Minibinder design against an antitoxin Xre/MbcA/ParS-like toxin-binding domain

The target is a bacterial protein containing an antitoxin Xre/MbcA/ParS-like toxin-binding domain.

Target sequence: MTALDLYAQPAALPASDAARIGRLLGLKEDKALDDVTLADQVSRGLNPTSAAALGQVIGMPSVLGKLIPEATLRRARTSRKPLSREMSERLYEVSRVVDAVSRTYHGDTAAIVRFLNRPHQLLGGRTPLAMAQSSSAGADAVINLVRRADAGFAV

Starting binder sequence: MSKKEKVKKIAKEILKEVKKVKKDSLPEFFKWVREKIRKNKKNFTPEEYNELIRILKSLVFHFKLYDDPEDIEYYLKKFKKNVKKFLKKIQ

Structure prediction before any mutation:
């Protein structure tokens, strides 16, 4: 079972963005997680287990060598030290995009991975994964694309 | 007819109609399925209703996002597979 299983069960899905993103990043369930505490954890550096948690969701090939160098992750795990702020922010921004698209694809891993790795004309020919890891503005662009495509179903 | 029998009939009708779908008729198909499910909401359990809506929404989202004819057969095949799984689950 992965964090994506929660997206297949909309009645159980937390309404809070922070709670959902925390689940994607493998953050502890025994703490109340809101926007401020999540931002604090990202600023201080995420535990290396967050990279593994996201890798279970989107596949380790999407994480290793793209979001975090493999040797860097290995050293952080061995030393039990937090990831850098920069790498933690990349994981966070990608998890924001994964949350947005997972709510629409209802946890369908194959569809989510296909989306993340497929170039899109409205992203200047870049992939959503490349956009999300480049900056928060890049992640916002992808999230806005997803939201616009999701619009109009409820009429 | 029982509620479960009505749900099975709706799923079978969806499977019959999806075989006729082309890119140009896709919006009409989406609207038809959505209205079919919504008009019959009381016959579904909440779980059945949400699952059929989820299956439809994933198809609609993909075509709104990409509008790519090369993907149409892949996602229609996936939609058919998911509706067949739904039908099998309630039998």
């Amino acid at each position: 079972m992965t964090a994506l299983d929660l997206y297949a069960q909309p009645a159980a899905l937390p309404a809070s963005d922070a709670a959902r993103i925390g689940r994607l990043l493998g953050l502890k369930e025994d703490k109340a997680l809101d926007d401020v505490t999540l931002a604090d954890q990202v600023s201080r550096g995420l535990n290396p287990t967050s990279a593994a948690a996201l890798g279970q969701v989107i596949g380790m090939p999407s994480v290793l060598g793209k979001l975090i160098p493999e040797a860097t992750l290995r050293r952080a795990r061995t030393s039990r030290k937090p990831l850098s702020r920069e790498m933690s922010e990349r994981l966070y921004e990608v998890s924001r995009v994964v949350d947005a698209v997972s709510r629409t694809y209802h946890g369908d891993t194959a569809a989510i991975v296909r989306f993340l790795n497929r170039p899109h004309q409205l992203l200047g020919g870049r992939t959503p994964l490349a956009m999300a890891q480049s900056s928060s503005a890049g992640a916002d662009a992808v999230i806005n694309l997803v939201r616009r495509a999701d619009a109009g179903f409820a009429v | 007819m029982s509620k479960k029998e009505k749900v099975k009939k709706i799923a079978k009708e969806i499977l019959k109609e999806v075989k006729k779908v082309k890119k140009d008729s896709l919006p009409e198909f989406f609207k038809w399925v959505r209205e079919k499910i919504r008009k019959n909401k009381k016959n579904f359990t909440p779980e059945e209703y949400n699952e059929l809506i989820r299956i439809l929404k994933s198809l609609v989202f993909h075509f709104k996002l990409y509008d790519d004819p090369e993907d149409i057969e892949y996602y229609l095949k996936k939609f058919k597979k998911n509706v067949k799984k739904f039908l099998k689950k309630i039998q």

All structures and binding outcomes here are computed predictions, with no measured affinities behind them.

The first variant changes two binder residues, K64->E in helix 3 and D71->N in helix 4. Neither has known contacts, because the starting design, which serves as the baseline, cannot be placed reliably on the target. The pair is expected to hurt binding. The variant's placement is also uncertain, so the cost cannot be traced to either the reversed charge or the lost one.

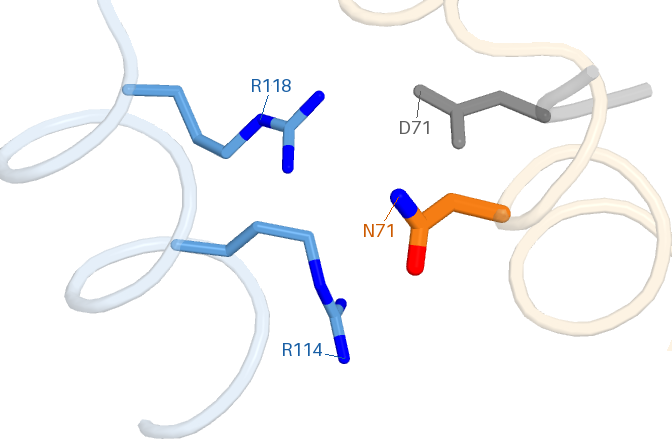
D71->N near target R114 and R118, with the old side chain in gray, the new one in orange and target residues in blue. Here and below, any dashes link polar atoms that lie close in one sampled model; only those that persist from model to model count as bonds in the text.

K57->L swaps a positive side chain in helix 3, with no established partner, for a hydrophobic one. The result is a poorer predicted binder. There is still no dependable model of the complex to explain why.

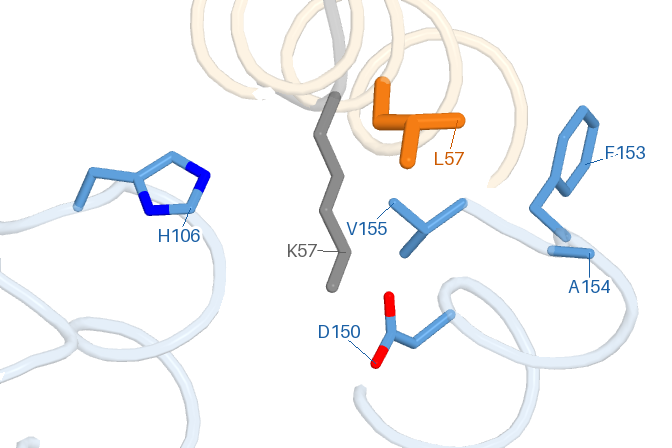
K57->L with target H106, D150 and F153 to V155.

K57->P and F61->W both alter helix 3, where the original contacts are unknown. The calculation disfavors this variant, and its position on the target stays unresolved. Proline tends to disrupt a helix and tryptophan needs more room than phenylalanine, so either could be responsible.

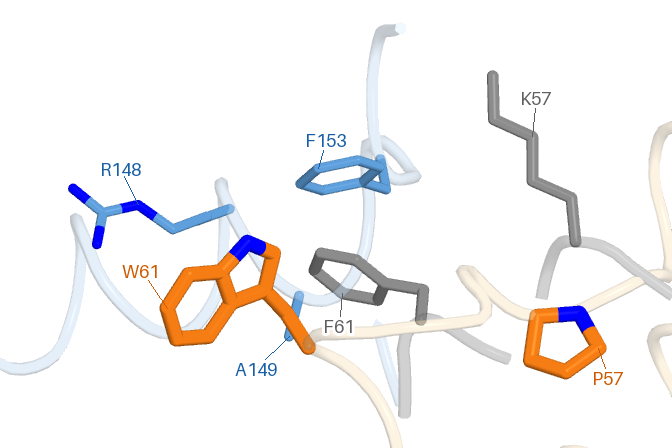
K57->P and F61->W with target R148, A149 and F153, the old binder overlaid on the new pose.

The next variant combines V60->E in helix 3 with Y66->L in the following loop, again at positions with no assigned contacts. Together they are expected to hurt. One adds a charge and the other removes an aromatic ring, but no reliable complex emerges to show which matters.

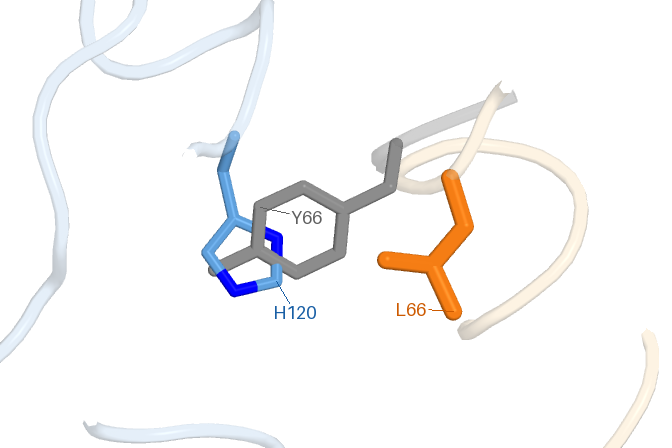
Y66->L near target H120, the old binder overlaid on the new pose.

K57->A is paired with the loop mutation D68->F, replacing charged residues of unknown role with nonpolar ones. This is a poorer predicted binder than the starting design. It does not settle on the target either, leaving the cause open.

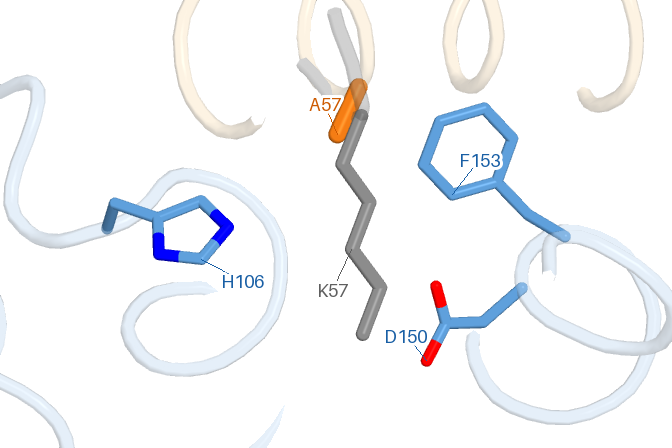
K57->A with target H106, D150 and F153.

E51->D and K57->R keep both charges in helix 3 while changing the side chains, neither of which has a known partner. The calculation favors the pair, and it becomes the baseline. The binder now has a well-defined position, with R57 forming a salt bridge to target D150 and lying against target F153. D51 makes no consistent contact. Arginine's flat, charged tip suits an acid next to an aromatic ring, which makes R57 the likelier contributor, although it is not tested alone.

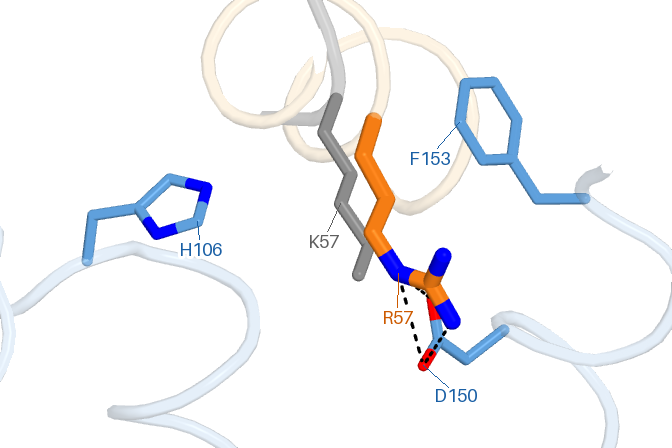
K57->R with target H106, D150 and F153.

R54->G and D71->G each remove a side chain. In helix 3, R54 rests against target P10 and H106 and has a backbone hydrogen bond to H106. In helix 4, D71 forms salt bridges with target R114 and R118. The variant is a much poorer predicted binder and loses its defined position. The missing salt bridges are a plausible cause, and glycines can also loosen helices, but the two mutations are not separated here.

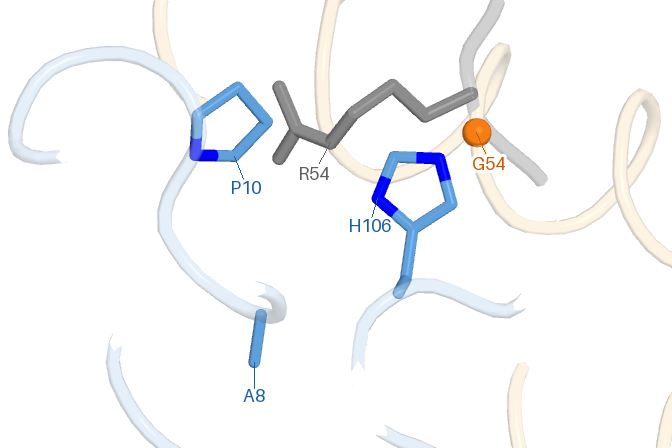
R54->G with target A8, P10 and H106.

L65->I and Y75->D change two packing residues. L65, in helix 3, sits against target F115, L145 and A149, with a backbone hydrogen bond to target H120. Y75, in helix 4, lies on target Y105 and A111. The combination is expected to hurt badly. No trustworthy complex remains, perhaps because it both reshapes one hydrophobic contact and puts a charge into another.

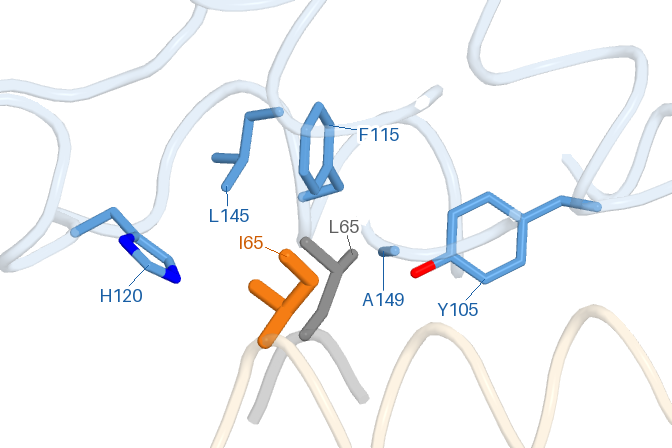
L65->I with target Y105, F115, H120, L145 and A149.

R38->K and R54->K replace arginines with lysines. R38, in helix 2, only grazes target V155, while R54 contacts target P10 and H106. The calculation strongly disfavors the variant, which can no longer be placed with confidence. Both charges are preserved, and the contacts offer no clear explanation for so large an effect.

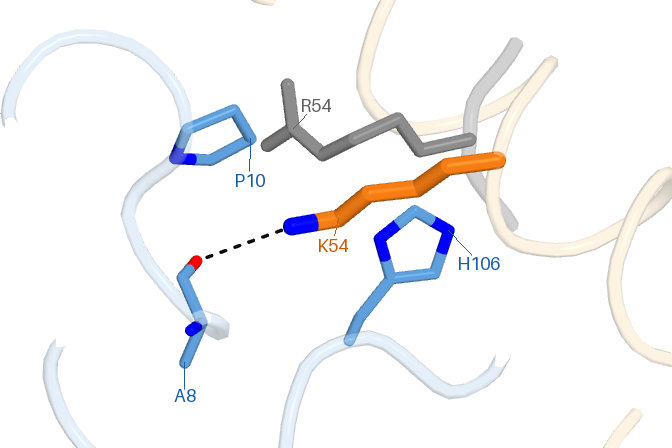
R54->K with target A8, P10 and H106.

K64->D is combined with Y75->R. K64 lies against target A149 and hydrogen bonds to the backbone of target A151, and Y75 covers target Y105 and A111. The result is a far poorer predicted binder, with no reliable placement. Aspartate cannot donate lysine's hydrogen bond, and arginine brings a positive charge near target R114, so both may contribute.

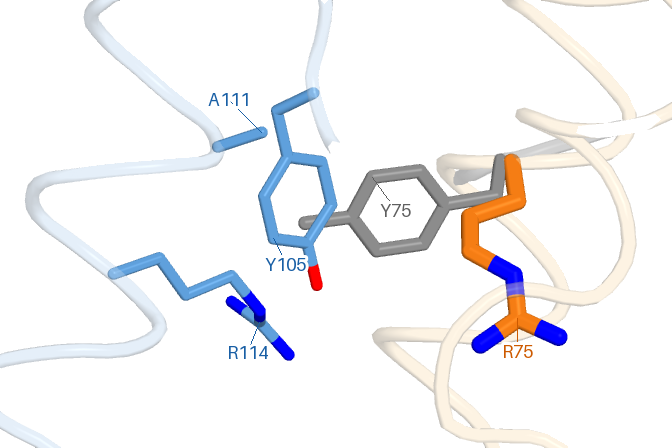
Y75->R with target Y105, A111 and R114.

L65->I is next tried alone, at the leucine that packs against target F115, L145 and A149. It is expected to hurt greatly, and the defined binding position disappears. This mutation is therefore enough to account for a loss like that seen when it accompanies Y75->D. Isoleucine is the same size as leucine but branches nearer the backbone, which suggests that this hydrophobic patch is selective about shape.

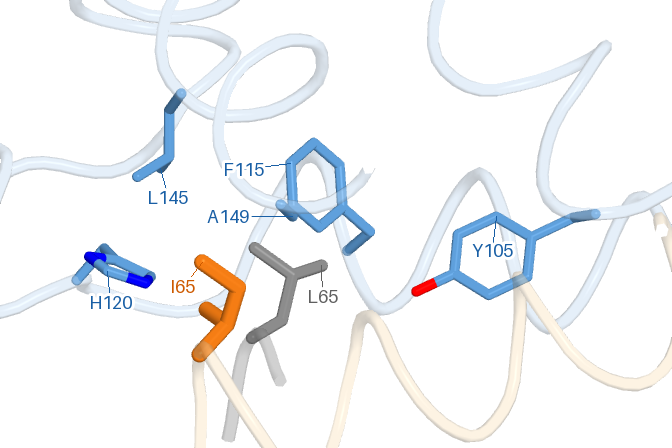
L65->I with target Y105, F115, H120, L145 and A149.

Y66->E and Y75->N replace two tyrosines. The loop residue Y66 rests on target F115, R118 and H120, and Y75 on target Y105 and A111. This variant is heavily disfavored by the calculation, and its placement becomes uncertain. The smaller polar side chains probably cover these surfaces poorly, though their separate costs are unknown at this point.

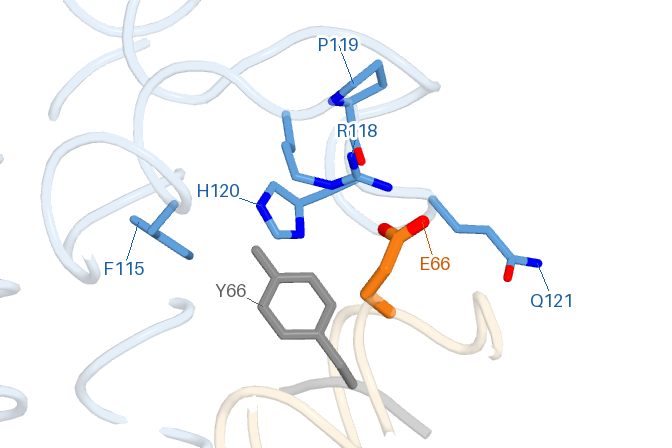
Y66->E with target F115 and R118 to Q121.

K78->R changes a helix 4 lysine that forms a salt bridge with target D108. The variant is a much better predicted binder and becomes the baseline. R78 keeps the salt bridge and also packs against target A110. Elsewhere, binder S58 meets target Y105, binder K64 hydrogen bonds to the backbone of target A149, and binder F61 trades target V101 for F115. The broader arginine tip probably anchors helix 4 more firmly and lets the rest of the interface settle.

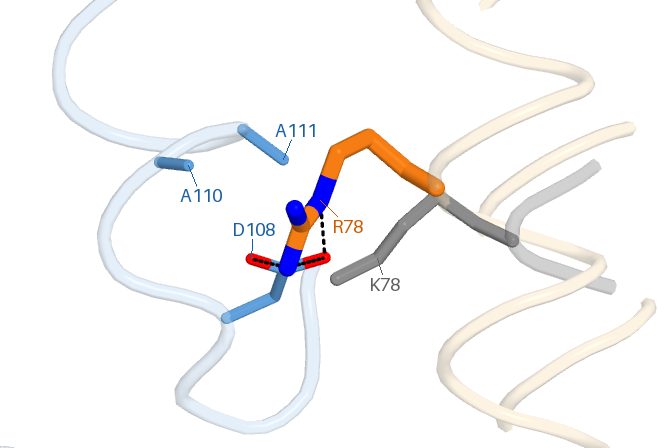
K78->R with target D108, A110 and A111.

S58->A and Y75->M change residues that both touch target Y105. Y75 now also packs on target A111 and R114 and hydrogen bonds to the backbone of A111 and F115. The pair is expected to help, and both mutations are carried forward. A58 stays on Y105, while M75 keeps the Y105 and A111 packing without the tyrosine's other contacts. Binder L65 gains packing on target H120, and binder Y66 loses a hydrogen bond to the backbone of target P119. Nonpolar contact may matter more here than the hydroxyl groups, and alanine also suits a helix, but the credit cannot be divided.

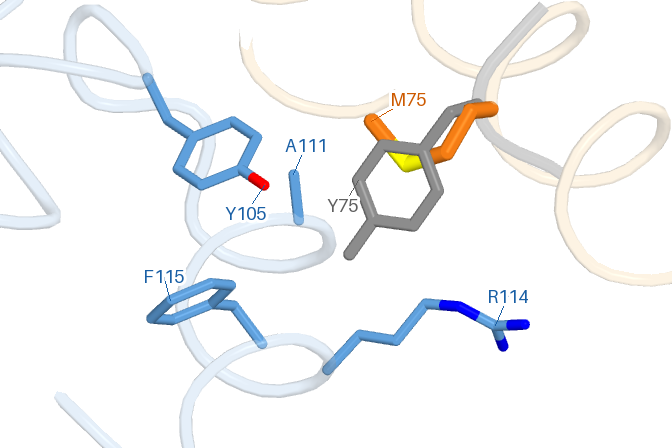
Y75->M with target Y105, A111, R114 and F115.

Y66->E is now paired with the reversion M75->Y. Y66 packs on target F115, R118 and H120 and hydrogen bonds to the R118 backbone, while M75 touches target Y105 and A111. The calculation disfavors this by a wide margin. Y75 makes the same contacts as methionine, but E66 has only a backbone hydrogen bond to target Q121. Binder D67 gains a hydrogen bond to target H120, while binder D68 loses its salt bridge to R118, and binder R57 and F61 each lose a contact with target D150. Removing the ring at 66 seems to unsettle the loop, with effects reaching helix 3.

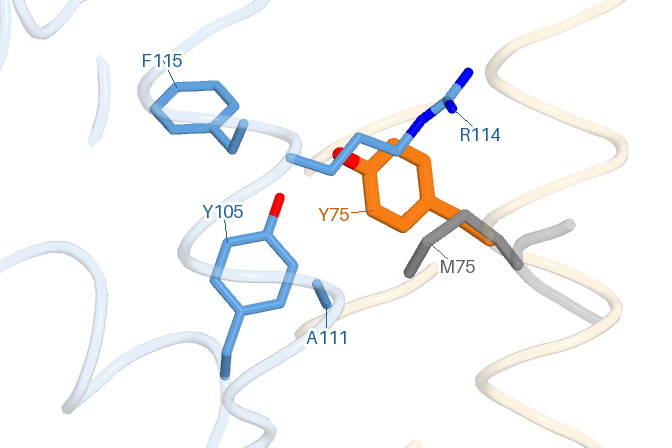
M75->Y with target Y105, A111, R114 and F115.

Y66->E alone removes the same ring from target F115, R118 and H120, leaving M75 in place. It gives a poorer predicted binder, though the drop is smaller than with the reversion included. E66 forms a salt bridge with R118 and both hydrogen bonds to and packs on H120. However, it does not reach F115, and binder L65 loses its contacts with H120. The new polar interactions apparently cannot replace the aromatic packing. The comparison also suggests that methionine suits position 75 better than tyrosine, at least alongside E66.

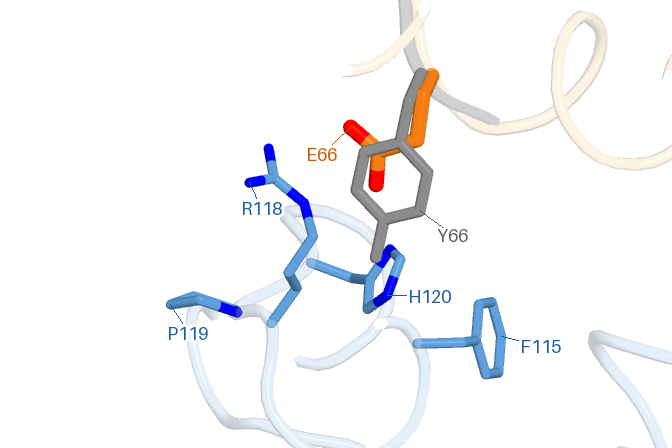
Y66->E with target F115 and R118 to H120.

F61->Y adds a hydroxyl to a helix 3 ring surrounded by target T104, Y105, F115, V146, A149 and D150. This is expected to hurt severely. Y61 keeps T104, A149 and D150 and picks up target F153, but loses Y105, F115 and V146. Binder R57 also loses its hydrogen bond to the D150 backbone. The pocket probably has no room or partner for the hydroxyl, pushing the ring away from its hydrophobic interior.

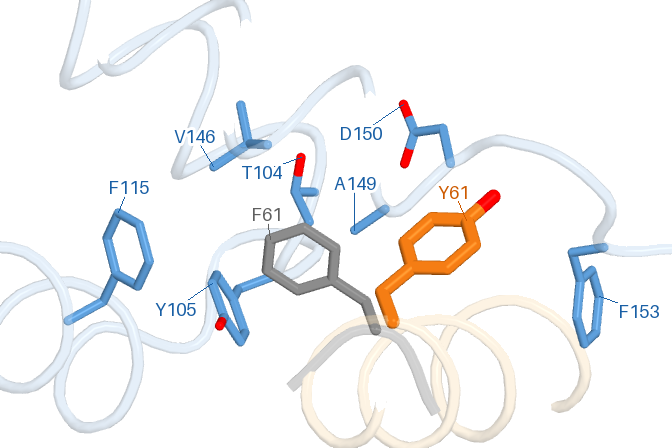
F61->Y with target T104, Y105, F115, V146, A149, D150 and F153.

R54->G returns, this time with Y74->F in helix 4. R54 packs on target P10 and H106 and hydrogen bonds to the backbone of target Y7, while Y74 lies against target R114. The variant is favored by the calculation and becomes the baseline. G54 only brushes H106, but binder D51 now hydrogen bonds to that histidine, and binder R34 packs on target A154. F74 keeps R114 and adds target A111. Binder F61 loses contact with target F115, L65 its packing on target H120, and R57 its hydrogen bond to the target D150 backbone.

Glycine may let helix 3 approach H106, and phenylalanine may fit better against A111, but neither is tested alone. R54 is evidently dispensable here, which points to D71->G as the likelier problem in the double glycine variant, although the baselines differ.

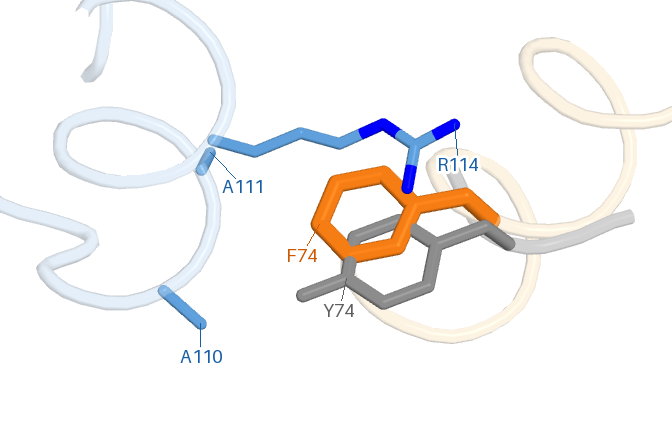
Y74->F with target A110, A111 and R114.

This variant is the best overall and a far better predicted binder than the starting design, with a confidently modelled interface. It carries E51->D, R54->G, K57->R, S58->A, Y74->F, Y75->M and K78->R.

Final binder sequence: MSKKEKVKKIAKEILKEVKKVKKDSLPEFFKWVREKIRKNKKNFTPEEYNDLIGILRALVFHFKLYDDPEDIEFMLKRFKKNVKKFLKKIQ

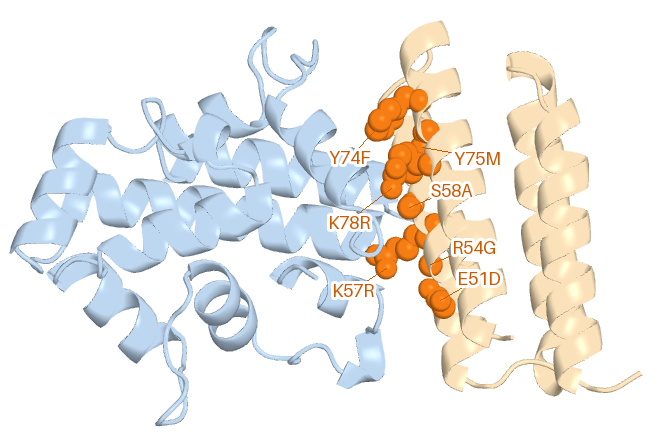
The final complex, with the target in pale blue, the binder in pale orange and the side chains that differ from the start as orange spheres.

The predictions favor a closely fitted hydrophobic center on binder helix 3 and the loop after it. Position 61 wants phenylalanine in the pocket formed by target V101, T104, Y105, V146, A149 and D150. Position 65 wants leucine against target F115, L145 and A149, and position 66 an aromatic ring across target F115, R118 and H120. Binder A58, F74 and M75 extend the nonpolar surface over target Y105 and A111, though each arrives with another mutation. Binder I53, L56 and V60 cover target F153.

Around that center, the calculation favors complementary charges. Arginine at 78 suits target D108, and arginine at 57 appears to suit target D150 and F153. The binder's acidic D68, E70 and D71 pair with target R114 and R118, while position 54 can do without a side chain.

The clearest mutations to avoid are F61->Y, L65->I and Y66->E, each predicted to weaken binding on its own, as is leucine in place of the original K57. Charged or small polar residues at 75, an acid at 64 and removal of the acid at 71 are also disfavored, but only as parts of double mutations, so that evidence is less direct.